Q: The target is nucleoid-associated protein UUR10_0100 from Ureaplasma urealyticum serovar 10.

Target sequence: MDFQKLAQELKKMQNTLSKKQKEFEEKVFDFDYKGYVLIKIKGNLTIESIEVKTEIVDPEDKETLQDILRAAVNEAISKTCKERDAIMNSTIPKGTGFF

Starting minibinder: PSLRAIAQRHDELADEFLRLAGSGASERELLRRTSEILDAARELLRAQEARQDNTNAGQPVKMQIKILIYVLAKAFQ

Here is the predicted structure of the unmutated complex.
């Protein structure tokens, strides 16, 4: 077995993972929650902007607005993490035989 | 163990293998030491997976450990 070749492969795969993670963290994703809330979120989970439609802004019912915003932000985070996980999982050849 | 401790342990195991691979050791010693590192990496993966309540933050570290296991396991194919 060529251990130097294994060491090279380890370094290469770790660098690939690190590069993919850094590239993903800089990406900006647009999420539209039911047409009412538009969120721009980076892959590092920083929220760049939140835009809300005026028809959901009711000064006499802020609880509904808060519920919609909480749901929209949580969905944006969940979908962003799911996309991150899919990209990072693609770094390792499929199959679980040695784990 | 904390996520930081798991990440530090992964770095230590990876560095140990890299030093071993460049050490000029016999093939017998390379296989023996690699087996020990692989066992430790598998235990480390189980420890990370047992930290269920913060899996989003731990995903990059979990993938690093899986890469380490994947590569080292090739020594025994």
């Amino acid at each position: 077995m060529d251990f130097q070749k294994l060491a090279q492969e380890l370094k290469k795969m770790q660098n690939t993972l690190s590069k993919k993670q850094k590239e993903f963290e800089e990406k900006v994703f647009d999420f539209d929650y039911k047409g009412y809330v538009l969120i721009k979120i980076k892959g590092n989970l920083t929220i760049e902007s939140i835009e809300v439609k005026t028809e959901i802004v009711d000064p006499e019912d802020k609880e509904t607005l808060q519920d919609i915003l909480r749901a929209a932000v949580n969905e944006a985070i969940s979908k962003t993490c799911k996309e991150r996980d899919a990209i990072m999982n693609s770094t390792i050849p499929k199959g679980t035989g040695f784990f | 163990p904390s996520l930081r401790a798991i990440a530090q342990r992964h770095d230590e195991l990876a560095d140990e293998f890299l030093r071993l691979a460049g050490s000029g050791a016999s093939e017998r010693e390379l296989l023996r030491r690699t087996s020990e590192i692989l066992d430790a990496a598998r235990e480390l993966l189980r420890a990370q997976e047992a930290r269920q309540d913060n899996t989003n933050a731990g995903q990059p570290v979990k993938m690093q450990i899986k890469i380490l296991i994947y590569v080292l396991a090739k020594a025994f194919q």

A: All structures and outcomes here are computed predictions, with no experimental confirmation.

Q: What do the binder changes L68H, V71Y and K74Y do?

A: Predicted affinity falls sharply. In helix 3, L68 and V71 originally cover target L10, while K74 forms a salt bridge with target E9. The mutant cannot be placed reliably, perhaps because it loses that charge pair and brings polar rings to a greasy patch.

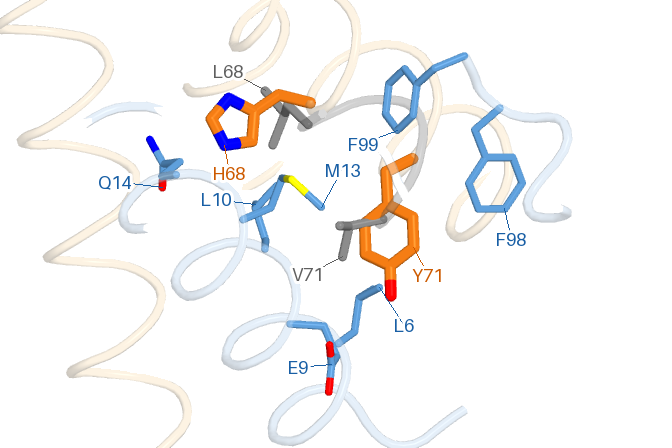
V71Y and L68H near target L6, E9 and L10, with old side chains gray, new ones orange and target residues blue. Dashes in these pictures mark polar contacts in a single prediction; the description keeps to bonds found in a majority of the models.

Q: What about P60I, K66W and Y70I?

A: Predicted binding is much weaker than for the starting design. The original helix 3 residues meet target Q21 and M88 (P60), F99 (K66), and M13 and P93 (Y70). Losing the broad tyrosine ring may matter, but the new contacts are too uncertain to say.

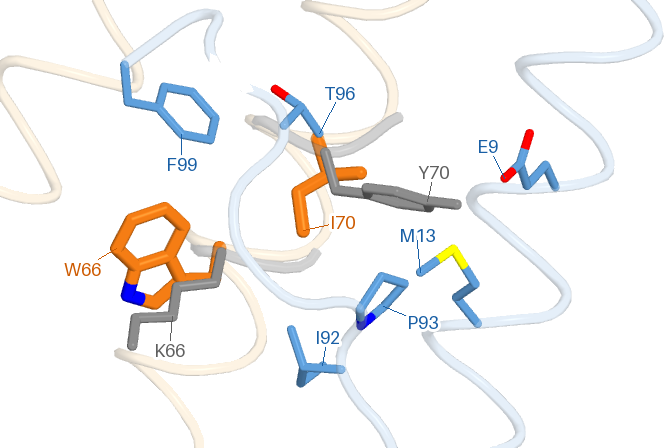
Y70I and K66W beside target M13, P93 and F99.

Q: And L18F, K74R and A75V?

A: Predicted affinity decreases greatly. Binder L18, in helix 1, starts against target A7, L10 and K11, and binder A75 against target F3. Arginine keeps the charge at 74, yet no dependable arrangement emerges, so side-chain shape may be the problem.

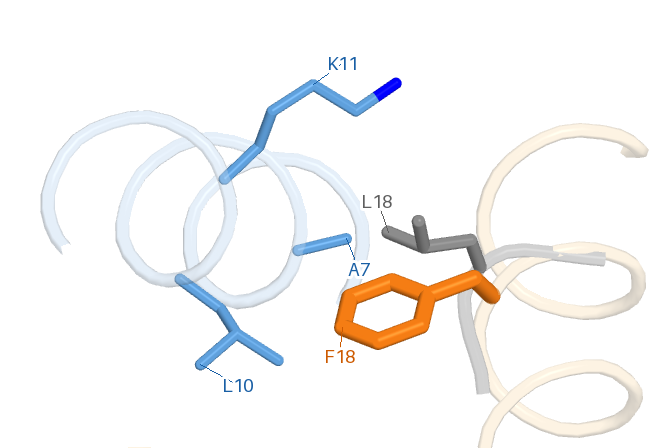
L18F with target A7, L10 and K11.

Q: How do Q59R, M63L and K66E fare?

A: The modelled interface deteriorates badly, leaving the binder's position unresolved. Originally, binder Q59 touches target D85, and binder M63 nestles among target L17, M88, N89 and I92. Branching at 63 or the altered charges could be responsible.

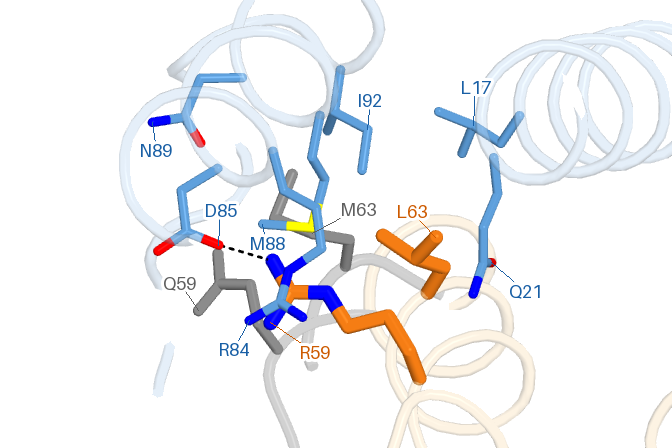
M63L and Q59R near target L17, D85 and M88.

Q: What happens with R42M, Q59Y and I67F?

A: Predicted affinity falls steeply. R42, in helix 2, only grazes target F99, whereas binder I67 sits among target M13, L17 and I92. Phenylalanine may overfill that hydrophobic site, though there is no trustworthy structure to show it.

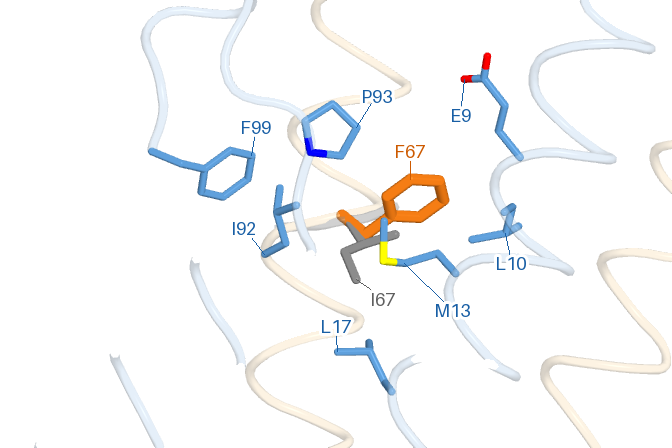
I67F among target M13, L17 and I92.

Q: And R42Y, L45Y and I69M?

A: Predicted binding is far weaker, with no settled placement. Binder R42 and I69 originally just brush the target's tail, and binder L45 has no consistent partner, so the contacts do not explain this loss.

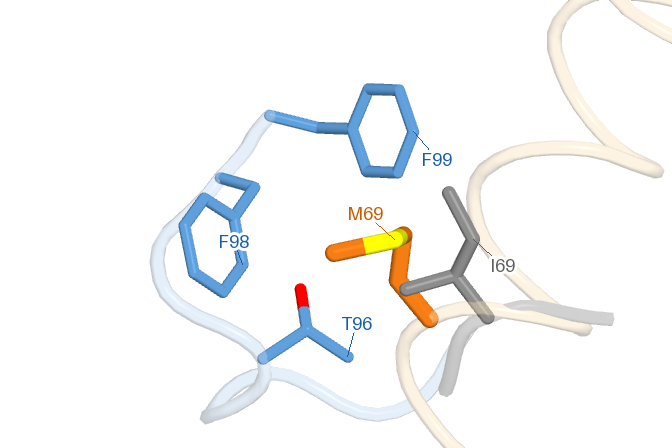
I69M beside target T96, F98 and F99.

Q: What comes of M63Y, A73M and K74I?

A: There is a large decrease in predicted affinity. Binder A73 has no regular contact to lose, but isoleucine at 74 cannot pair with target E9, and tyrosine at 63 is bulkier and stiffer than methionine. Where the new side chains land is unclear.

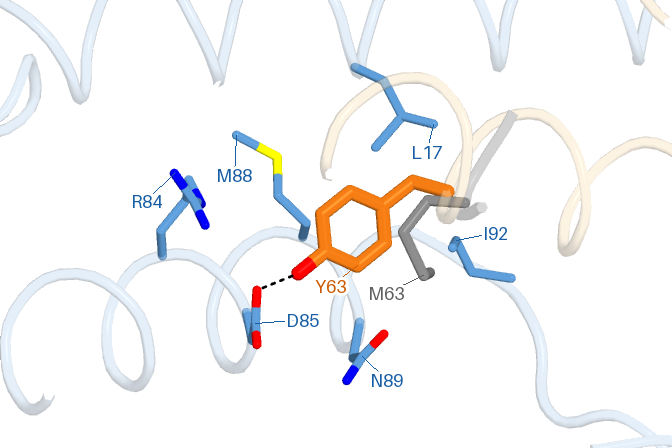
M63Y near target L17, M88 and I92.

Q: How about L18Y, K66W and K74Y?

A: The modelled interface deteriorates severely, and its geometry becomes uncertain. Large rings replace side chains lying against target L10, F99 and E9, respectively. Crowding and the missing salt bridge are both plausible causes.

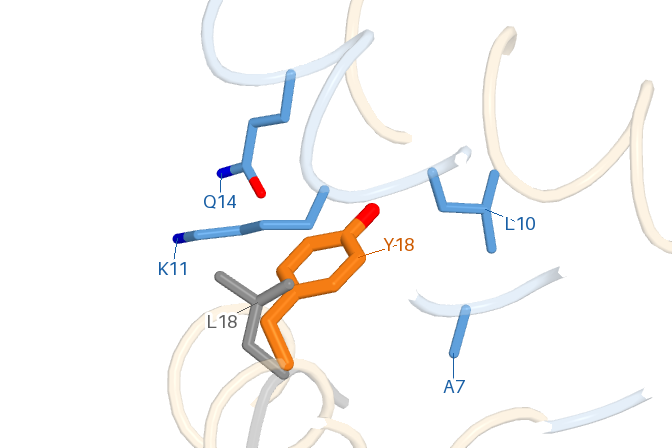
L18Y near target A7, L10 and K11, with the old binder overlaid on the new pose.

Q: What if M63L, I67F and K74Y are combined?

A: Predicted affinity falls a long way, and no reliable complex forms in the prediction. Binder M63 and I67 share target L17 and I92, so reshaping both may spoil their fit, while the charge facing target E9 also disappears.

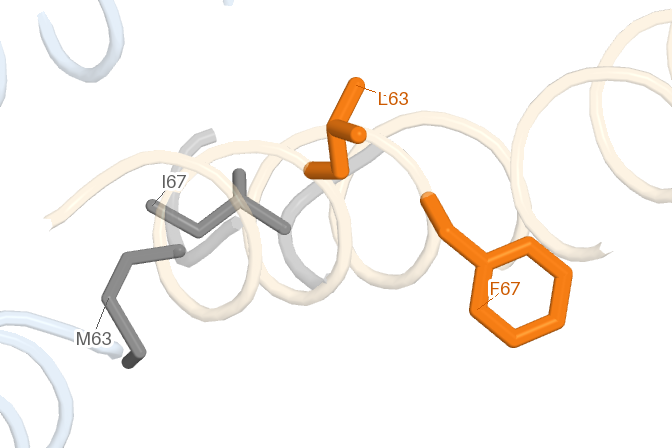
I67F and M63L, with the old binder overlaid on the new pose and no target residue close enough to draw.

Q: What do T34A, M63N and Q64K give?

A: Predicted binding is weaker. A34, in helix 2, still touches target F3, and K64 skims target L17 as the glutamine does. Binder N63 keeps most of methionine's neighbours but loses target N89, and binder P60 leaves target Q21 and M88. Such losses may outweigh gains like a hydrogen bond from binder N56 to target D85.

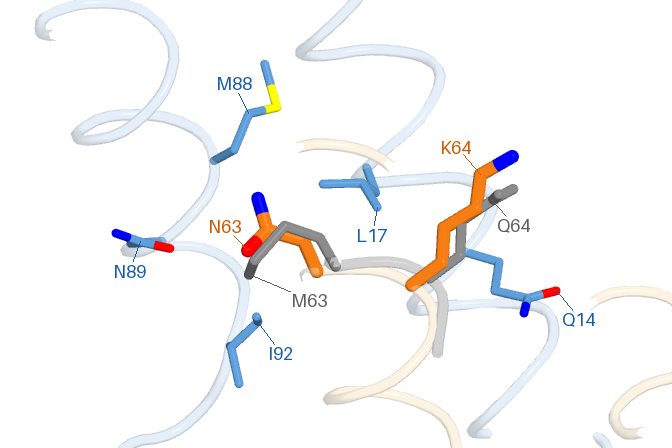
M63N and Q64K near target L17, M88 and N89.

Q: And H10L, A21L and N56D?

A: Predicted affinity decreases sharply, with no credible placement. In helix 1, leucine cannot reproduce the hydrogen bond from H10 to target Q14, and at 21 it may crowd target F3. N56D also adds charge near target R84, and these effects cannot be separated.

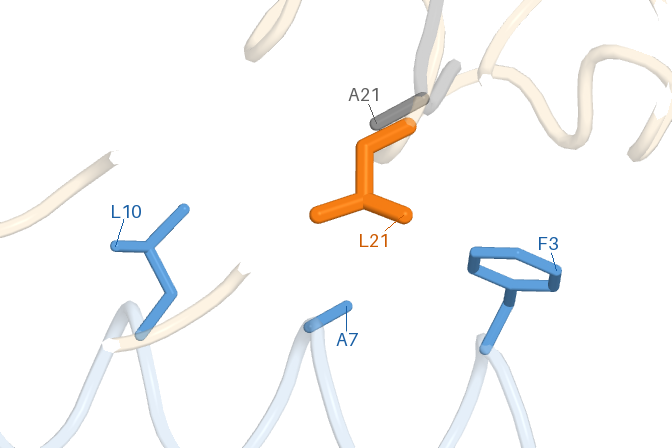
A21L near target F3, A7 and L10, with the old binder superimposed on the new pose.

Q: What about N56E, M63H and K66F?

A: Predicted binding is much weaker. Binder N56 begins against target C81, with a backbone hydrogen bond to target R84. A longer, charged residue there, or rings at 63 and 66, might unseat helix 3, but the new contacts are unresolved.

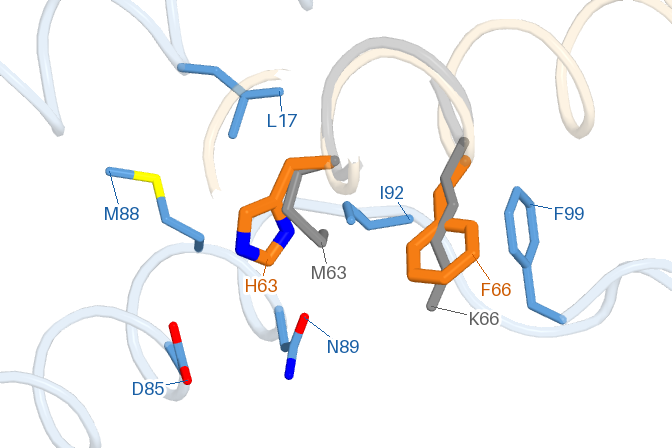
M63H and K66F with target M88, I92 and F99.

Q: How does the mutant with A14L, N56V and V71R do?

A: Predicted affinity falls heavily, so the starting sequence remains the best design so far. Binder L14 gains firmer contact with target L10, and R71 forms a salt bridge with target E9. However, V56 lies against target N44 and L45 without the bond to target R84, and binder P60 and M63 lose target M88. Placing arginine's charge among hydrophobic residues may also be costly.

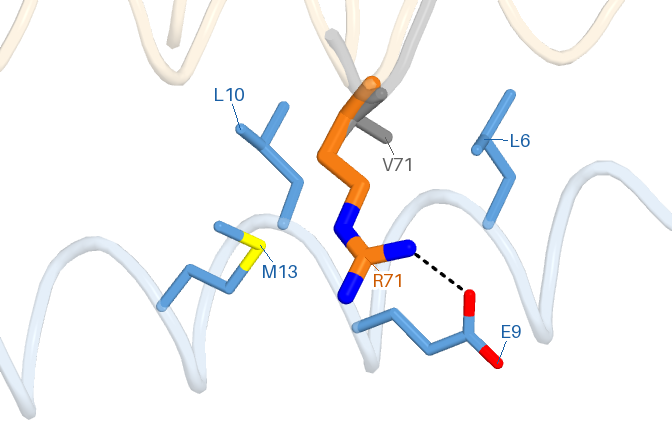
V71R among target L6, E9, L10 and M13.

Q: And L18M, T34W and A75L?

A: Predicted affinity rises slightly, making this the best design so far. Binder W34 keeps the contact with target F3, and L75 reaches target L6 as well as F3. Binder M18 loses target A7, while binder F17 and L31 give up target F3. Larger hydrophobic side chains at 34 and 75 may narrowly offset those losses.

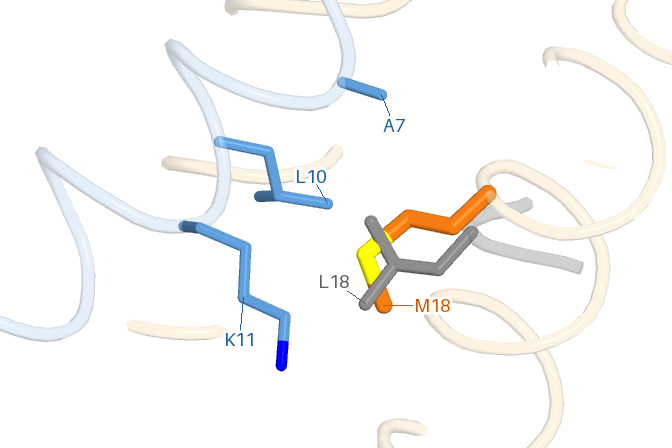
L18M with target A7, L10 and K11.

Q: On that design, what do N56Y, I67W and I69Y do?

A: The modelled interface deteriorates drastically, so these changes are dropped. Beforehand, binder N56 hydrogen bonds with target Q21, G43 and R84, I67 fits among target M13, L17 and I92, and I69 rests on target F98 and F99. The rings may be too large, though their positions are uncertain.

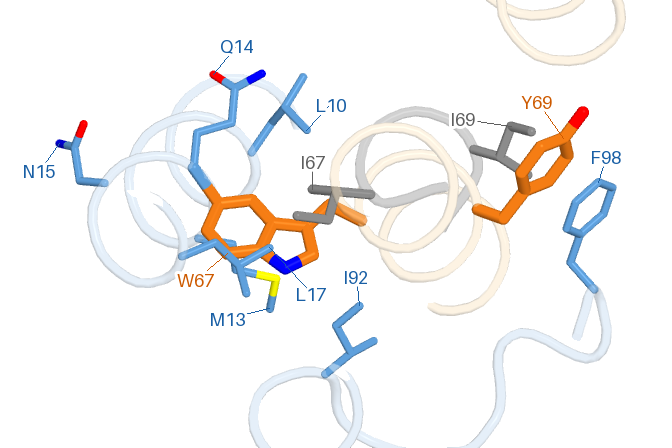
I67W and I69Y near target M13, L17, I92 and F98.

Q: What about M18L, L30K and M63Q?

A: Predicted binding is stronger, and this mutant becomes the best design so far. Restored L18 regains target A7, and K30, in helix 2, still touches target F3. Binder Q63 loses target N89 and I92 but stays against L17 and M88, hydrogen bonding to the target's M88 backbone and T91. Glutamine may reach partners that the shorter asparagine misses, although its effect is not isolated.

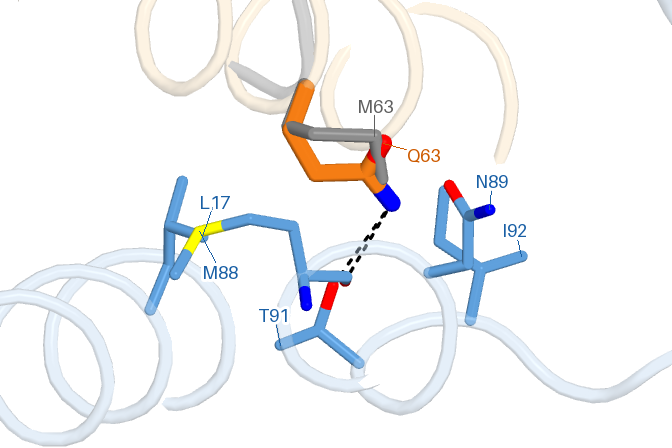
M63Q beside target L17, M88 and T91.

Q: What follows from adding P60Y, Q64R and A73S?

A: Predicted affinity increases, and the changes are kept. Where proline meets only target Q21, Y60 also covers target L17 and S18. Binder R64 gives up target L17 but adds a hydrogen bond to target Q14 alongside the existing backbone one, while S73 loosens the contact with target F98. The broader ring and extra bonding plausibly help.

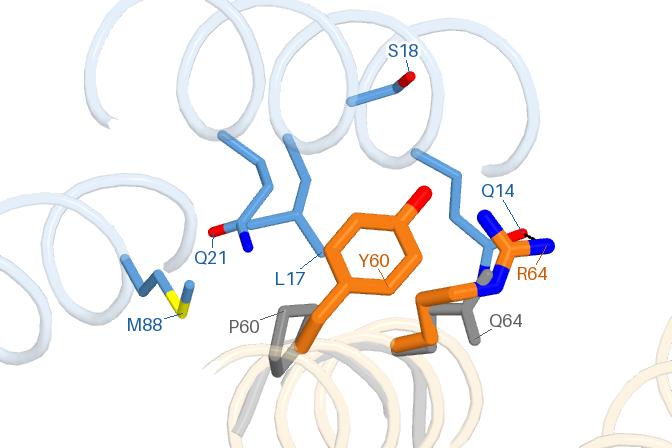
P60Y and Q64R near target Q14, L17, S18 and Q21.

Q: Which design is best overall?

A: This last one, with far stronger predicted binding than the start and a confidently modelled interface. It carries L30K, T34W, P60Y, M63Q, Q64R, A73S and A75L.

Final sequence: PSLRAIAQRHDELADEFLRLAGSGASEREKLRRWSEILDAARELLRAQEARQDNTNAGQYVKQRIKILIYVLSKLFQ

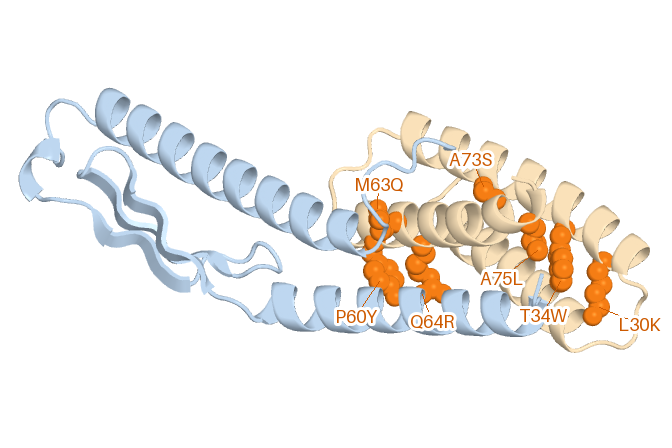
The final complex, with the target pale blue, the binder pale orange and side chains that differ from the start as orange spheres.

Q: What does this target want from a binder?

A: The predictions favor hydrophobic cover along the target's first helix: binder W34 and L75 at target F3, binder F17, L18, L68 and V71 around target L10, and binder I67 and Y70 between target M13 and I92. An aromatic residue at binder position 60 appears to extend that cover.

They also favor polar partners nearby: binder H10 and R64 for target Q14, binder N56 for target E25 and R84, binder Q63 for target T91 and the M88 backbone, and binder K74 for target E9.

They lean against aromatic rings at binder positions 18, 63, 66 and 67, and against replacing N56, V71 or K74. Since every mutant combines several changes, these preferences for individual positions remain inferences.